# Mutating a nanobody against a VanZ-like protein

The target is a bacterial VanZ-like domain-containing protein.

Target sequence: MCHNVLMNKIVLWFLTLSWASLTFYLTTIPNFHPSNDTFVSWLLSNGGHFFFFGVIAILIPVKKYYAISLTSLYGLAIEFIQRGIPGRSFGLSDWALDTLGAITFLFLLKKLQSKP

Starting nanobody, numbered sequentially rather than by antibody convention: QVKLEESGGGLVQAGGSLRLSCAASERFSIDYNMAWFRQAPGAEREFVAVIDDDGTITYYADSVKGRFTISRDNAKVTVYLQMNNLKREDTAVYFCAVRLYRLPLRRAEDADYWGQGTQVTVSS

This is the structural model for those sequences.
Amino acid sequence: MCHNVLMNKIVLWFLTLSWASLTFYLTTIPNFHPSNDTFVSWLLSNGGHFFFFGVIAILIPVKKYYAISLTSLYGLAIEFIQRGIPGRSFGLSDWALDTLGAITFLFLLKKLQSKP
Amino acid sequence: QVKLEESGGGLVQAGGSLRLSCAASERFSIDYNMAWFRQAPGAEREFVAVIDDDGTITYYADSVKGRFTISRDNAKVTVYLQMNNLKREDTAVYFCAVRLYRLPLRRAEDADYWGQGTQVTVSS
């Protein structure tokens, strides 16, 4: 019937770790300035937190409350790490966006599963 | 090894009701969606109903909407199908299906696990 359950688990963990590594890299670039336009830079920084951590939460192959908790803890850990990186700082608002992204993406995923 | 076991099938008169159950032999460590499919003689396996991991989202095939109700009991790792106002065209082998990792379960190829099936026969 289905013989790919182990393969799906391996693929999902690979995608999760790859995406989390990319997220870590982007959030730890010293003196990060993604655009000269002040509004675009604000949008990419805040939208990036919401989007990247939202994707982490839907990829992690664990129960959804664990997915939200682990994603939020990862975001908090990154905020603490940023305290030691030039041009970066600890931001409660960034951590809040990480957690809101996780919750929002999991909610949207449920809505997509309900459509024909 | 995870096994899905359906029960509750049988012979029933048109207009009657049946309740199908499907229990998993083990608890899953990840979120999963559960569904019912059916296969009439000489036909392809068709989607009947699906319920998401916490039971808040359900979807039904048009042919059964309003007559069938899917529900689940996560403590017992069990899905149910309440079939009311049964018709001759509902005669089929009914299969329980599971898909892991919050992935959609609408087509037969989406399922990770299948039950062995239970026969439902609706006489006129």

All structures and changes in binding described here are predicted, not measured.

## Variant 1

With asparagine in place of Asp54 and arginine in place of Tyr59, the binder is predicted to perform worse than the running best, the starting design. In CDR2, Asp54 forms salt bridges with target Lys64 and Lys110, whereas neutral asparagine keeps only a hydrogen bond to Lys110. Tyr59 rests against target Pro116, which arginine merely grazes. Both mutations make the binder more positive, plausibly a drawback near lysines.

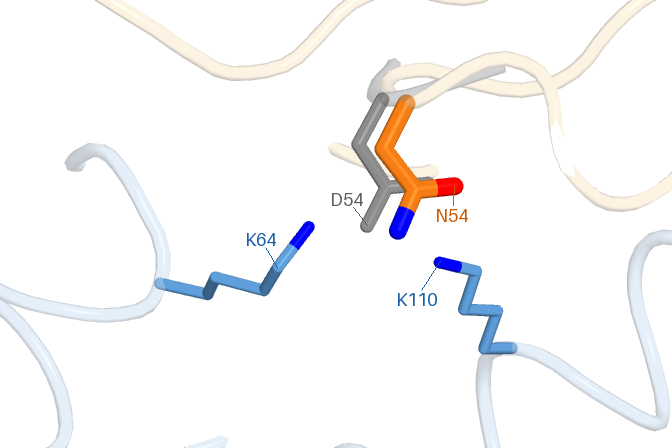
Asparagine in place of Asp54 beside target Lys64 and Lys110, with the old side chain gray, the new one orange and target residues blue. These views use one predicted model apiece and draw its polar contacts as dashes; the text follows the consensus of the predictions, so the two can differ.

## Variant 2

Glycine in place of Tyr101 and alanine in place of Arg106 have little expected effect on affinity, and neither is kept. In CDR3, Tyr101 lies against target Lys9, Leu12 and Pro61, while Arg106 hydrogen-bonds to the target backbone at Gln113, Ser114 and Lys115. Neither small replacement holds a steady contact. The contacts do not explain why these losses cost so little.

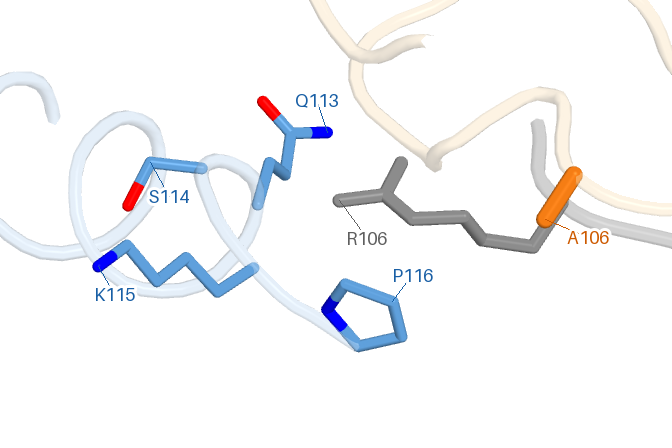
Alanine in place of Arg106, with target Gln113, Ser114, Lys115 and Pro116.

## Variant 3

The binder bearing proline in place of Asp53, asparagine in place of Asp54 and leucine in place of Tyr113 is predicted to underperform the running best badly. Both aspartates pair with target Lys64 and Lys110, and Tyr113 touches target Val5. The variant cannot be placed reliably, so its contacts are unknown. Removing neighboring negative charges is a likely cause, though proline may also distort the loop.

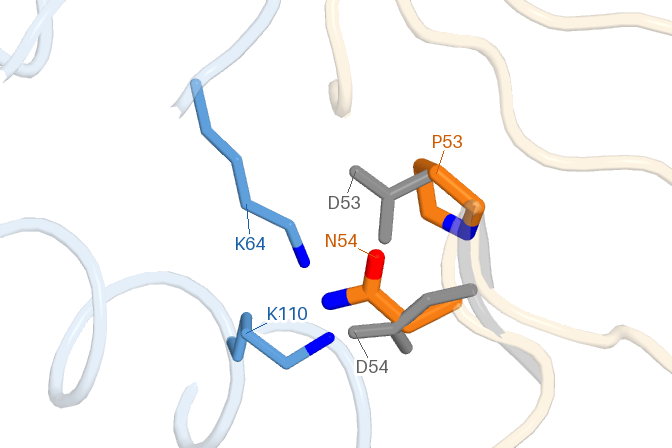
Proline in place of Asp53 and asparagine in place of Asp54, laid onto the earlier pose beside target Lys64 and Lys110.

## Variant 4

With lysine in place of Ile30 and aspartate in place of Tyr101, the binder is expected to bind far less avidly than the running best. Ile30, in CDR1, sits against target Pro61 and Val62, next to the patch Tyr101 covers. No dependable binding mode emerges. Since glycine at 101 is tolerated in variant 2, introducing charges against this partly nonpolar surface may matter more than losing the ring.

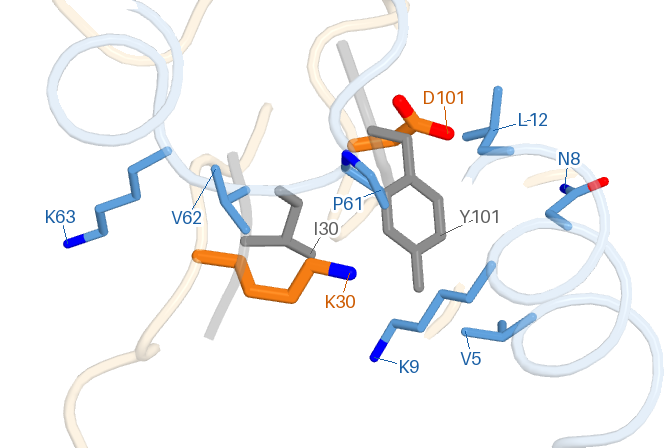
Lysine in place of Ile30 and aspartate in place of Tyr101, with target residues including Lys9, Leu12, Pro61 and Val62.

## Variant 5

Against the target, the variant with tyrosine in place of Ile30 and phenylalanine in place of Tyr101 is predicted to perform better than the running best. Tyr30 gives up the isoleucine's contact with target Val62, keeps Pro61, and both touches and hydrogen-bonds to Lys9. Phe101 retains target Lys9, Leu12 and Pro61 and adds Val5 and Asn8. Fuller coverage of the target's N-terminal helix probably helps, though the mutations cannot be credited separately. Both are carried forward.

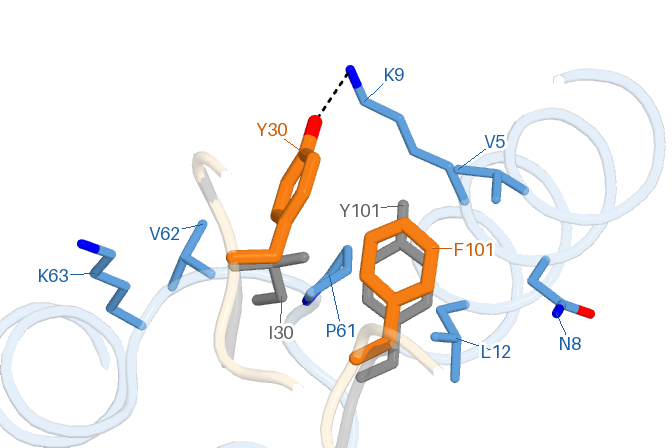
Tyrosine in place of Ile30 and phenylalanine in place of Tyr101, with target residues including Val5, Asn8, Lys9, Leu12 and Pro61.

## Variant 6

For glutamate in place of Asp53 and phenylalanine in place of Tyr59, essentially no effect on affinity is expected. Glu53 preserves the salt bridges to target Lys64 and Lys110, and Phe59 still lies against target Pro116. Charge and ring seem to matter more here than exact length or a hydroxyl. The running best is unchanged.

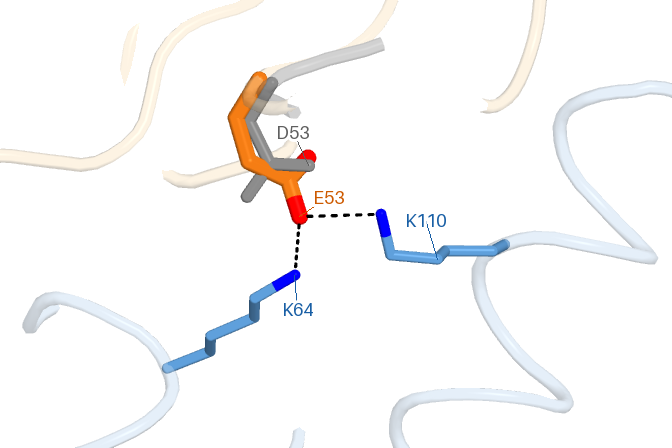
Glutamate in place of Asp53, with target Lys64 and Lys110.

## Variant 7

With arginine in place of Asp31 and phenylalanine in place of Tyr59, the binder is predicted to fall far short of the running best. Asp31 lies against target Lys63 and hydrogen-bonds to the backbone of Lys64, while Tyr59 meets target Pro116. The variant's position on the target is uncertain. Because Phe59 is tolerated in variant 6, suspicion falls on Arg31, which would bring positive charge toward the lysines.

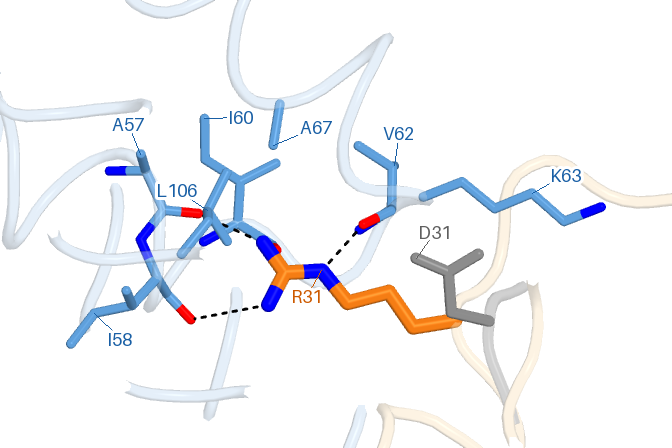
Arginine in place of Asp31, with target residues including Ile60, Val62 and Lys63.

## Variant 8

The binder with tryptophan in place of Phe101, lysine in place of Arg102 and serine in place of Asp112 is expected to bind less avidly than the running best. Trp101 leaves the target's N-terminal helix for Lys64, Leu106, Leu109, Lys110 and Gln113, perhaps because it is too bulky for the original site. Arg102 hydrogen-bonds to the target backbone at Ala57, Ile60 and Val62, touches Leu106, and bonds to Gln113 through its own backbone. Lys102 instead bonds to the backbone at Ile58 and Ile60. Ser112 keeps the aspartate's contact with target Val5, but binder Leu100 loses its own.

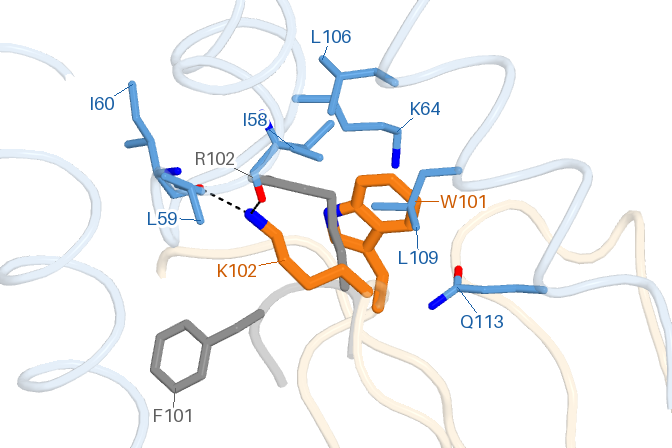
Tryptophan in place of Phe101 and lysine in place of Arg102, with target residues including Ile58, Ile60, Leu106 and Gln113.

## Variant 9

The variant with glutamine in place of Asp54, histidine in place of Tyr59 and serine in place of Phe101 is predicted to perform much worse than the running best. It has no trustworthy placement. Glutamine cannot form salt bridges with target Lys64 and Lys110, histidine offers target Pro116 a smaller, more polar ring, and serine cannot span the patch from Val5 to Pro61. These losses may compound one another.

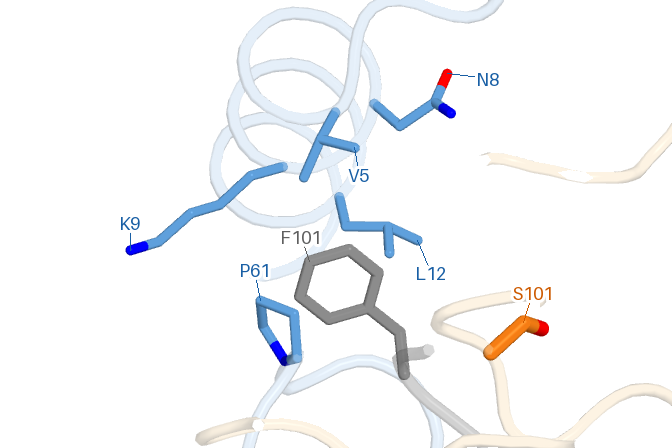
Serine in place of Phe101, with target Val5, Asn8, Lys9, Leu12 and Pro61.

## Variant 10

With proline in place of Asn33, arginine in place of Asp52 and asparagine in place of Tyr59, the expected effect on affinity is strongly detrimental. Beforehand, Asn33 only brushes target Gln113, Asp52 pairs with Lys110, and Tyr59 covers Pro116. The new contacts cannot be assigned with confidence. Arginine could repel Lys110, but backbone strain from proline and loss of the ring are also candidates.

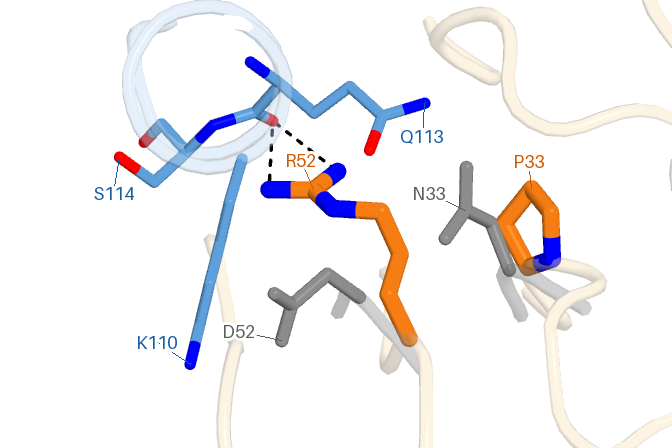
Arginine in place of Asp52 and proline in place of Asn33, with target Lys110, Gln113 and Ser114.

## Variant 11

The binder bearing leucine in place of Phe28 and arginine in place of Asp31 is predicted to underperform the running best by a wide margin. No reliable complex results. Phe28 makes only glancing contact with target Lys63, whereas Asp31 engages both Lys63 and Lys64. Together with variant 7, this suggests that arginine at 31 suits this basic loop poorly.

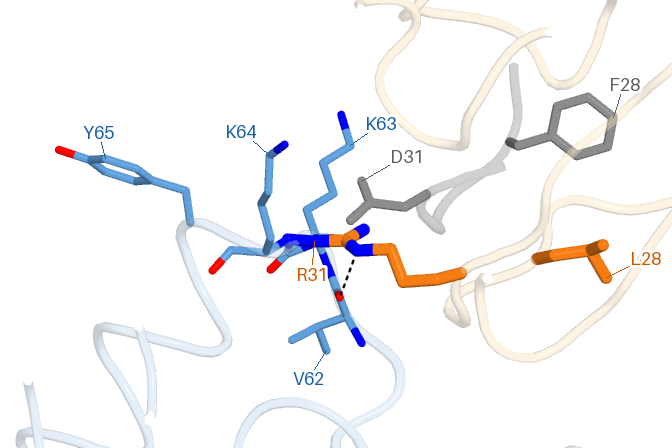
Leucine in place of Phe28 and arginine in place of Asp31, with target Val62, Lys63, Lys64 and Tyr65.

## Variant 12

With asparagine in place of Tyr30, threonine in place of Pro104 and tyrosine in place of Asp112, modelled binding is less avid than for the running best. Asn30 trades target Lys9 and Pro61 for Val62, Thr104 leaves Gln113 and just skims Asn8, and Tyr112 loses Val5. The whole binder shifts. Its Asn33, Phe47 and Tyr59 gain contacts at the target's C-terminal end, but its Leu100 and Phe101 slip off Val5, and Phe101 off Asn8 too. The gains apparently do not make up for the lost contact with the N-terminal helix.

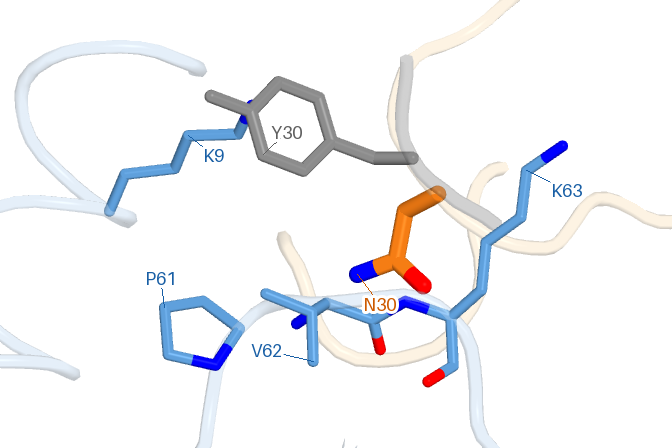
Asparagine in place of Tyr30, with target Lys9, Pro61, Val62 and Lys63.

## Variant 13

With methionine in place of Asp31 and lysine in place of Arg102, the variant is predicted to perform far worse than the running best. Its binding mode is unresolved. Methionine lacks the carboxylate that suits target Lys63 and Lys64. Lysine keeps the positive charge but lacks arginine's broad guanidinium group, which can reach the target backbone at Ala57, Ile60 and Val62 together. Either loss could be responsible.

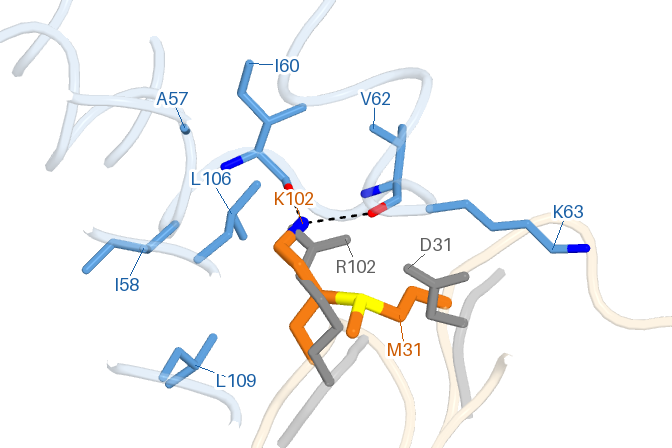
Methionine in place of Asp31 and lysine in place of Arg102, with target residues including Ala57, Ile60, Val62 and Lys63.

## Variant 14

Aspartate in place of Ser29, leucine in place of Asp52 and arginine in place of Pro104 have a beneficial predicted effect on affinity. Like the serine, Asp29 scarcely reaches target Lys63. Leu52 replaces a salt bridge to target Lys110 with close contact to Lys110 and Gln113, and binder Asp53 also loses its bridge to Lys110. Where proline touches target Gln113, Arg104 hydrogen-bonds to the backbone of Leu112, Lys115 and Pro116. Carbonyls exposed at a helix end suit arginine, which may offset the lost ion pairs. All three mutations enter the running best.

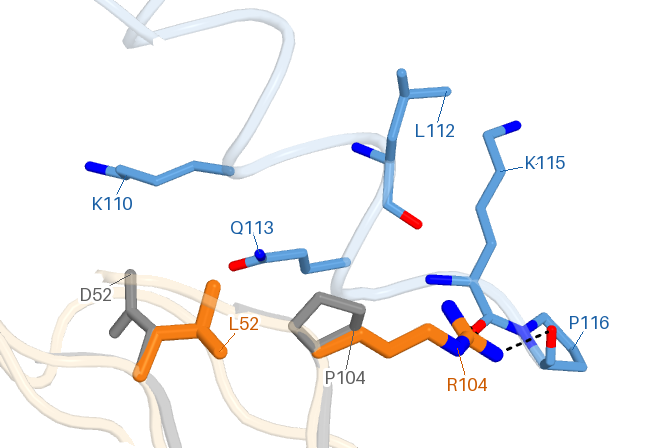
Leucine in place of Asp52 and arginine in place of Pro104, with target Lys110, Leu112, Gln113, Lys115 and Pro116.

## Variant 15

The binder bearing alanine in place of Leu100, phenylalanine in place of Leu103 and glutamate in place of Asp110 is predicted to outperform the running best. Ala100 still touches target Val5, and Phe103 extends the leucine's contact with Asn8 to Leu12. Binder position 110 has no steady target contact in either form. Elsewhere, binder Asp29 gains a salt bridge to target Lys9, while Tyr30 loses Pro61 and its hydrogen bond to Lys9. Binder Arg102 adds target Leu109 and the backbone of Ile58. The benefit may come from this overall resettling, and all three mutations are kept.

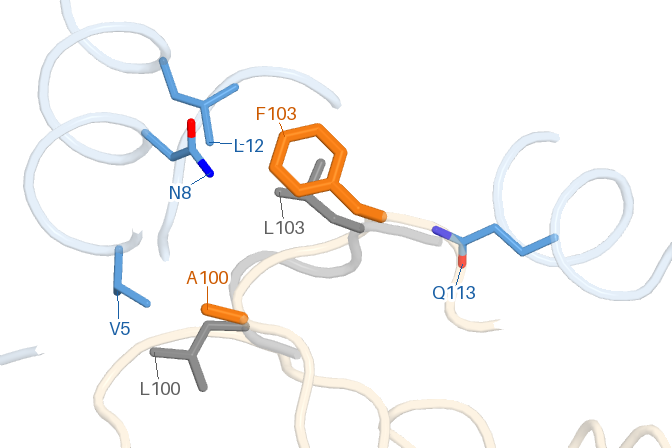
Alanine in place of Leu100 and phenylalanine in place of Leu103, with target Val5, Asn8, Leu12 and Gln113.

## Variant 16

The binder with arginine in place of Asp29, lysine in place of Arg102 and glycine in place of Phe103 is expected to bind much less avidly than the running best. Arg29 forfeits the salt bridge to target Lys9 and only grazes Val62 and Lys63. Lys102 keeps the arginine's other contacts but drops the backbone bonds to target Ile58 and Ile60. Gly103 abandons target Asn8 and Leu12, hardly reaching Gln113. Binder Ala100 also loses target Val5, and Tyr113 its hydrogen bond to the Cys2 backbone. The damage appears spread across the interface.

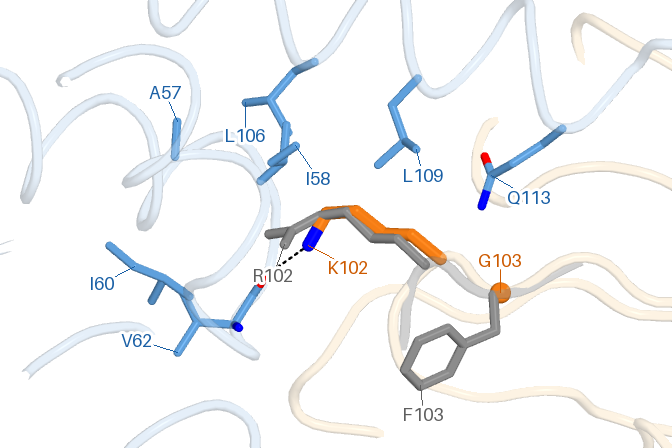
Lysine in place of Arg102 and glycine in place of Phe103, with target residues including Ile58, Ile60, Val62 and Gln113.

## The resulting design

The overall best is variant 15, which includes the mutations of variants 5 and 14. It is predicted to bind far better than the starting nanobody, with a confidently modelled interface.

Final sequence: QVKLEESGGGLVQAGGSLRLSCAASERFDYDYNMAWFRQAPGAEREFVAVILDDGTITYYADSVKGRFTISRDNAKVTVYLQMNNLKREDTAVYFCAVRAFRFRLRRAEEADYWGQGTQVTVSS

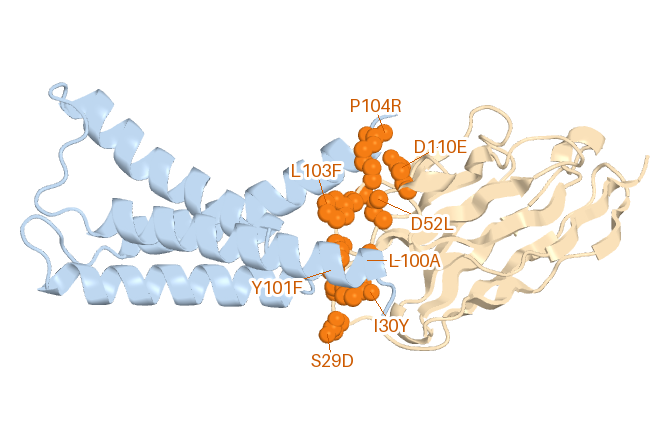
The final complex, with the target pale blue, the binder pale orange and side chains that differ from the start as orange spheres.

## What the target wants from a binder

The predictions favor acidic side chains facing the target's lysines: binder Asp29 at Lys9, Asp31 at Lys63 and Lys64, aspartate or glutamate at 53 near Lys64, and Asp54 between Lys64 and Lys110. Position 52 can do without its charge, accepting leucine against target Lys110 and Gln113.

They favor arginine where the target offers backbone. Binder Arg102 engages the stretch from Ile58 to Val62, and every variant with lysine there fares worse, though always alongside other mutations. Binder Arg104 and Arg106 hold the target's C-terminal end.

Aromatic rings suit the target's N-terminal helix, with binder Phe101 and Phe103 over Asn8 and Leu12, and Tyr30 and Tyr113 at Val5, where alanine suffices at 100. Tyrosine or phenylalanine at 59 suits target Pro116. The ring at 101 and Arg106 appear useful at most, since the starting design tolerates losing both.

With the caution that no mutation is tested alone, the predictions argue against arginine at binder positions 29, 31 and 52, neutral residues at 31 and 54, and aspartate, serine or tryptophan at 101.